# Side-chain changes in a nanobody against DNA-damage-inducible protein I

The target is bacterial DNA-damage-inducible protein I.

Target sequence: MRLEIIIDKKHQVPTSTMEALRQELLKQLGEKFPDLHVRVAPGSAMALTVSRASKEDKELAEAMVQEVWENADSWMPESVAS

Starting nanobody, numbered sequentially along the chain: QVQLVESGGGLVQAGGSLRLSCAASGFEVFLGANAWYRQAPGKQRELVAAINFFRRIKYADFVKGRFTISRGNAKNTVYLQMNSLSVEDTAVYYCATSNDAGSLYLYDYWGQGTQVTVSS

All structures and binding outcomes here come from computational prediction, not from measurement.

## Phe54 to Thr

Phe54, in the nanobody's CDR2 loop, rests against the target's His11 and Val13. What happens with a small, polar threonine there?

Result: Predicted binding is weaker, and the nanobody cannot be placed reliably on the target. Threonine probably cannot cover the surface the ring does. The starting design remains the template for the next change.

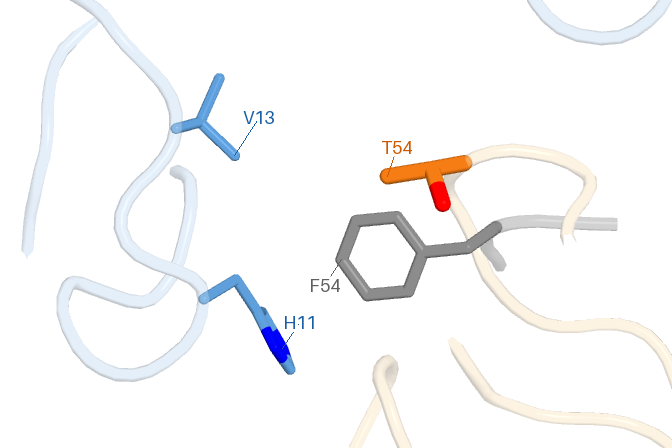
Phe54 to Thr, with the old side chain in gray, the new one in orange, and the target's His11 and Val13 in blue. The close-ups each come from a single predicted structure, whose polar contacts are dashed; the discussion ignores those that don't recur across predictions.

## Asn99 to Arg

Asn99 in CDR3 only grazes the target's Met46. How does a long, positively charged arginine compare?

Result: The change is predicted to boost binding, and this design becomes the template. Arg99 makes the same glancing contact with Met46, so the contacts do not explain the gain.

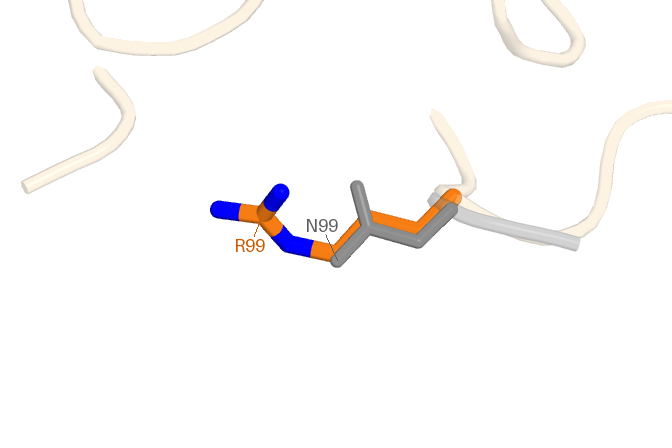
Asn99 to Arg, with no target residue near enough to draw.

## Phe30 to Tyr

Phe30 in CDR1 nestles against the target's Leu48, Val65, Gln66 and Trp69. What does adding tyrosine's hydroxyl do?

Result: Predicted binding is far weaker, with no dependable model of the complex. A hydroxyl is costly to bury without a hydrogen-bond partner, and this largely nonpolar patch may offer neither partner nor room. Phe30 stays.

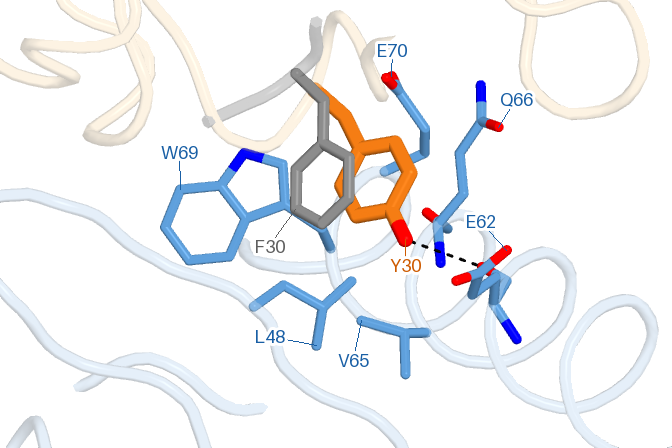
Phe30 to Tyr among the target's Leu48, Glu62, Val65, Gln66, Trp69 and Glu70.

## Phe53 to Trp

Phe53 in CDR2 lies against the target's Met46 and Trp69, with a backbone hydrogen bond to the latter. How does the larger tryptophan fare?

Result: It is predicted to diminish binding sharply, and the nanobody's position becomes uncertain. The site may be closely matched to a single phenyl ring, which the template keeps.

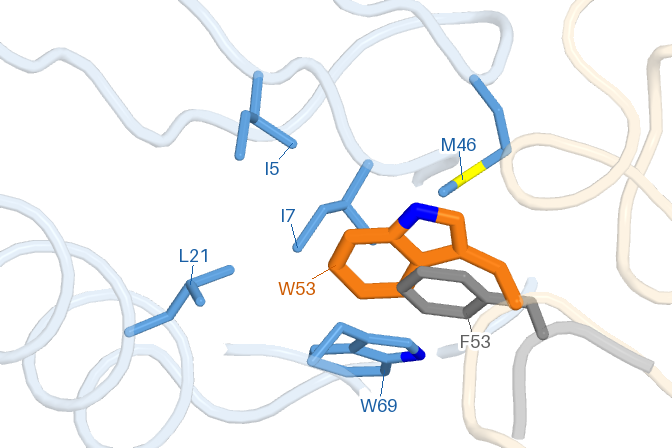
Phe53 to Trp with the target's Ile5, Ile7, Leu21, Met46 and Trp69.

## Glu28 to Leu

Glu28 in CDR1 sits near the target's Glu62, and both are negatively charged. What follows when leucine takes its place?

Result: Predicted binding is much stronger. Leu28 packs against the target's Leu48 and Glu62, so the change likely relieves charge repulsion while supplying a nonpolar partner for Leu48. The template now carries Leu28 and Arg99.

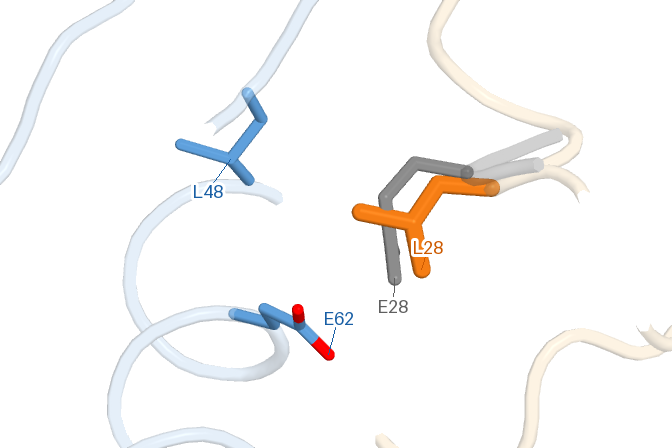
Glu28 to Leu beside the target's Leu48 and Glu62.

## Arg56 to Lys

Arg56 in CDR2 brushes Ala81 and Ser82 at the end of the target chain. Does it matter if lysine carries the positive charge instead?

Result: Predicted binding is essentially unchanged. Lys56 has no lasting contact with the target, and the nanobody's Leu31 loses touch with the target's Leu48. Arginine's light contacts probably contribute little, but with no gain, the template retains Arg56.

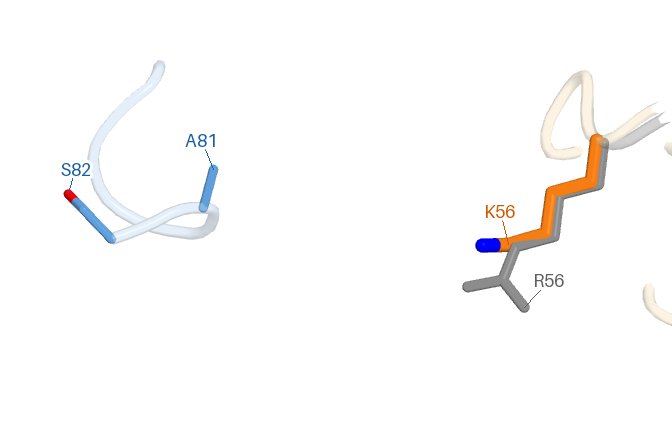
Arg56 to Lys near the target's Ala81 and Ser82.

## Phe54 to Asn

Can asparagine, with its short polar amide, stand in for the CDR2 ring of Phe54 against the target's His11 and Val13?

Result: Predicted binding falls steeply, and no trustworthy arrangement of the two proteins emerges. The amide is flat, but presumably too small and polar to replace the ring. Phe54 is kept.

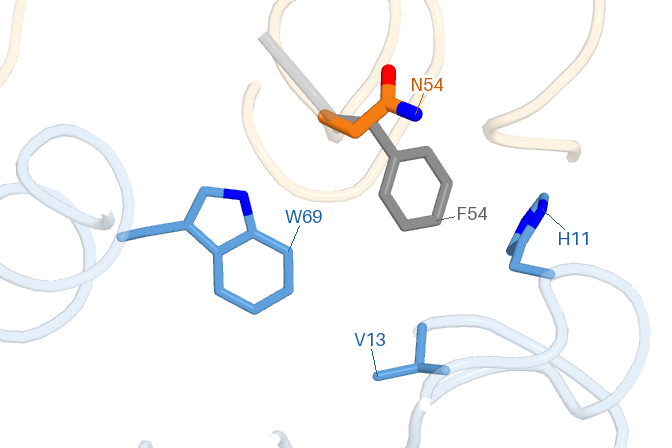
Phe54 to Asn with the target's His11, Val13 and Trp69.

## Ala101 to Ser

Ala101 in CDR3 tucks its methyl group against the target's His11 and Met46. What is the effect of serine, just one oxygen larger?

Result: Serine is predicted to diminish binding greatly. Ser101 still meets His11 but loses Met46, and the nanobody's Leu31 comes away from the target's Leu48. A hydroxyl seems poorly suited to this snug spot beside methionine, so Ala101 remains.

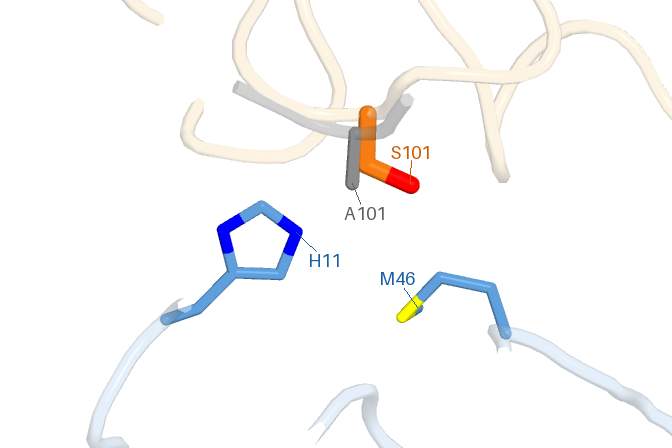
Ala101 to Ser next to the target's His11 and Met46.

## Phe54 to Gln

Glutamine reaches one carbon farther than asparagine. How does it do in place of Phe54, which contacts the target's His11 and Val13?

Result: This design has far weaker predicted binding and is set aside. Gln54 finds no stable partner, suggesting that reach cannot substitute for the ring. Elsewhere, the nanobody's Phe30 and Phe53 gain contacts with the target's Trp69 and His11, respectively, without making up the loss.

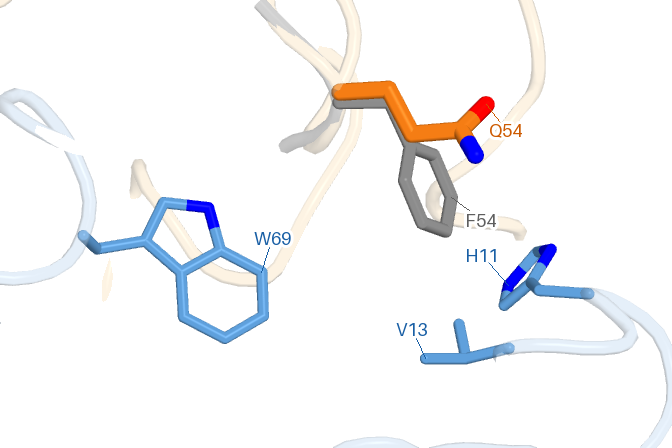
Phe54 to Gln alongside the target's His11, Val13 and Trp69.

## Leu28 to Pro

The template's Leu28 touches the target's Leu48 and Glu62. What does a compact, rigid proline do at this CDR1 position?

Result: Predicted binding is weaker, so Leu28 stays. Pro28 holds on to Leu48 but no longer reaches Glu62. Proline also avoids the charge repulsion, which suggests that leucine's length or backbone freedom adds something of its own.

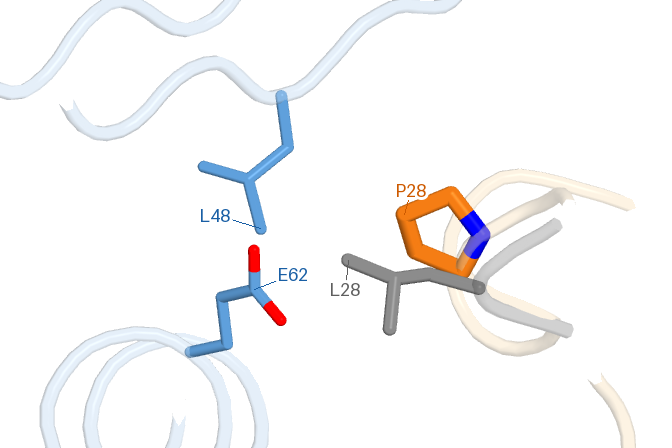
Leu28 to Pro beside the target's Leu48 and Glu62.

## Phe54 to Trp

Phe54 presents one aromatic ring to the target's His11 and Val13. What if tryptophan presents two?

Result: The change is predicted to diminish binding substantially, and the template is unchanged. Trp54 keeps both contacts and adds the target's Trp69, so the contacts alone do not account for the drop. Its bulk may strain the surrounding fit.

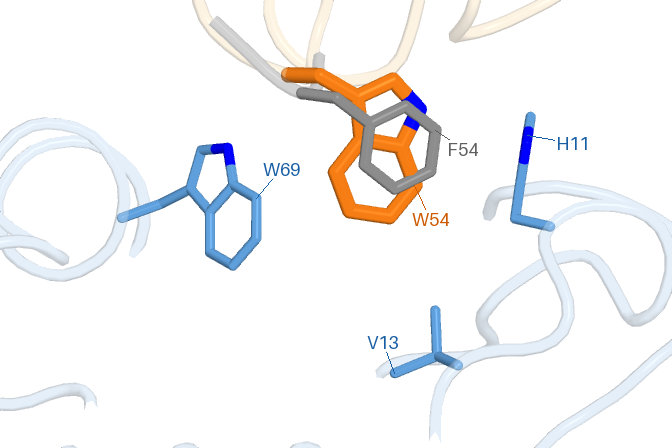
Phe54 to Trp with the target's His11, Val13 and Trp69.

## Asp100 to Thr

Asp100 in CDR3 forms a salt bridge with the target's Lys10. How does the design respond to a neutral threonine?

Result: Predicted binding is much weaker, and the complex cannot be modelled with confidence. Loss of the charge pairing with Lys10 is the likely cause. Asp100 is retained.

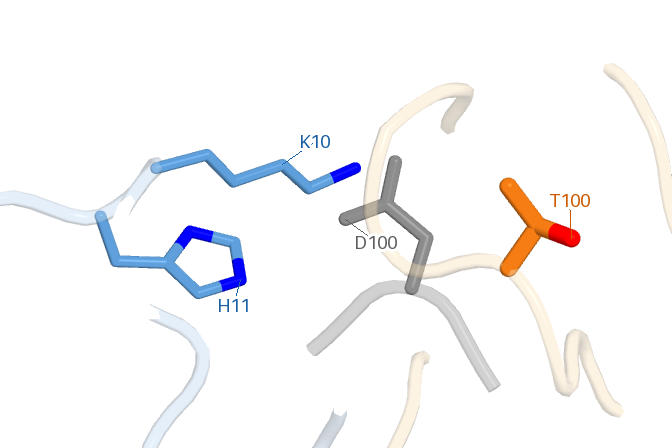
Asp100 to Thr, laid onto the template's pose, with the target's Lys10 and His11.

## Ala101 to Val

Ala101 sits against the target's His11 and Met46. What comes of valine, also nonpolar but larger and branched?

Result: Valine is predicted to diminish binding severely, leaving no reliable placement for the nanobody. Taken with serine, this suggests room for little more than a methyl group. The template keeps Ala101.

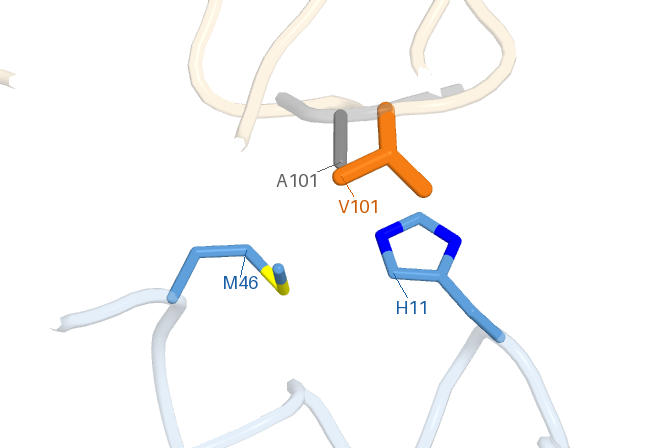
Ala101 to Val near the target's His11 and Met46.

## Phe53 to Met

Can a flexible, nonpolar methionine take over where Phe53 of CDR2 meets the target's Met46 and Trp69?

Result: Predicted binding is far weaker, and the binding geometry is unresolved. Since tryptophan also fares poorly, phenylalanine's shape probably matters beyond its nonpolar character. Phe53 stays.

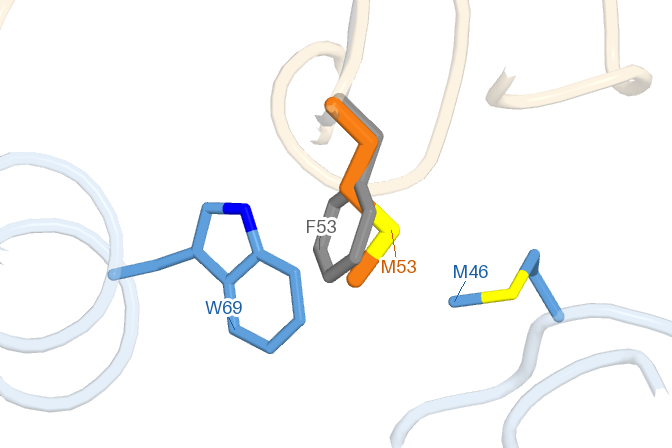
Phe53 to Met with the target's Met46 and Trp69.

## Phe54 to Leu

Leucine is hydrophobic without being aromatic. How does it serve in place of Phe54, against the target's His11 and Val13?

Result: Predicted binding drops sharply, and the change is not kept. Leu54 makes no consistent contact, although the nanobody's Phe30 picks up the target's Trp69 and its Phe53 picks up His11. All the variants here point to a need for a flat ring of phenylalanine's size.

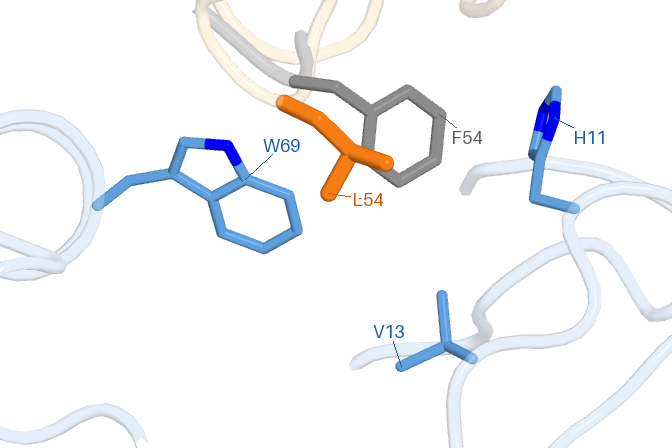
Phe54 to Leu beside the target's His11, Val13 and Trp69.

## Leu31 to Ala

Leu31 in CDR1 leans on Ala47 and Leu48, in a strand of the target. What does trimming it to alanine do?

Result: The trim is predicted to diminish binding greatly, with no convincing docked structure. Alanine is probably too short to pack against the strand, and Leu31 remains.

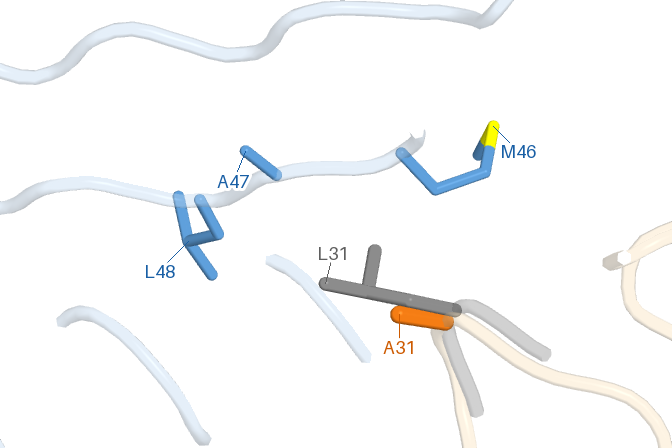
Leu31 to Ala, laid onto the template's pose, with the target's Met46, Ala47 and Leu48.

## Glu28 to Leu with Asn99 to Arg

The best design of the series combines Glu28 to Leu and Asn99 to Arg. Its predicted binding is far stronger than the starting nanobody's, though confidence in the modelled interface is moderate.

Final sequence: QVQLVESGGGLVQAGGSLRLSCAASGFLVFLGANAWYRQAPGKQRELVAAINFFRRIKYADFVKGRFTISRGNAKNTVYLQMNSLSVEDTAVYYCATSRDAGSLYLYDYWGQGTQVTVSS

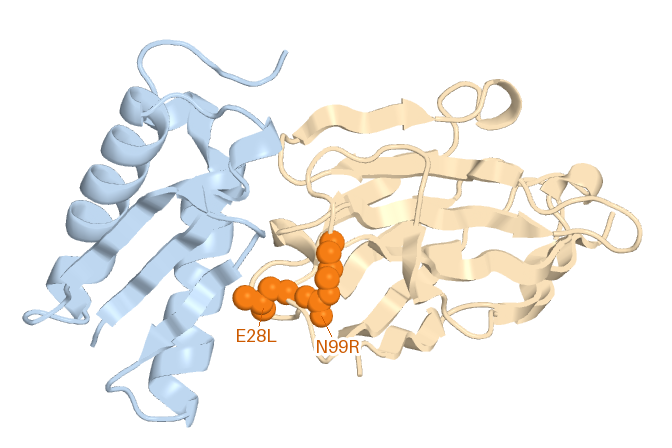
The final complex, with the target in pale blue, the nanobody in pale orange, and the changed side chains, Leu28 and Arg99, as orange spheres.

## What this target wants from a binder

The predictions favor closely fitted nonpolar side chains. In CDR1, Leu28, Phe30 and Leu31 gather around the target's Leu48. In CDR2, Phe53 covers the target's Met46 and Trp69, while Phe54 covers its His11 and Val13. CDR3 fits the small Ala101 against His11 and Met46.

Complementary charges accompany this packing, with the nanobody's Asp100 favored opposite the target's Lys10. The model also shows salt bridges from the nanobody's Arg55 and Arg71 to the target's Asp73 and Glu70, respectively, and a backbone hydrogen bond from Gly72 to the target's Gln66, though no design tests these. Arginine is preferred over asparagine at nanobody position 99 for unclear reasons, and position 56 accepts arginine or lysine.

The predictions argue against placing a negative charge near the target's Glu62. On the nanobody, they also disfavor proline at position 28, shortening Leu31, neutralizing Asp100, enlarging Ala101, and replacing any of the three interface phenylalanines, even with a close chemical relative.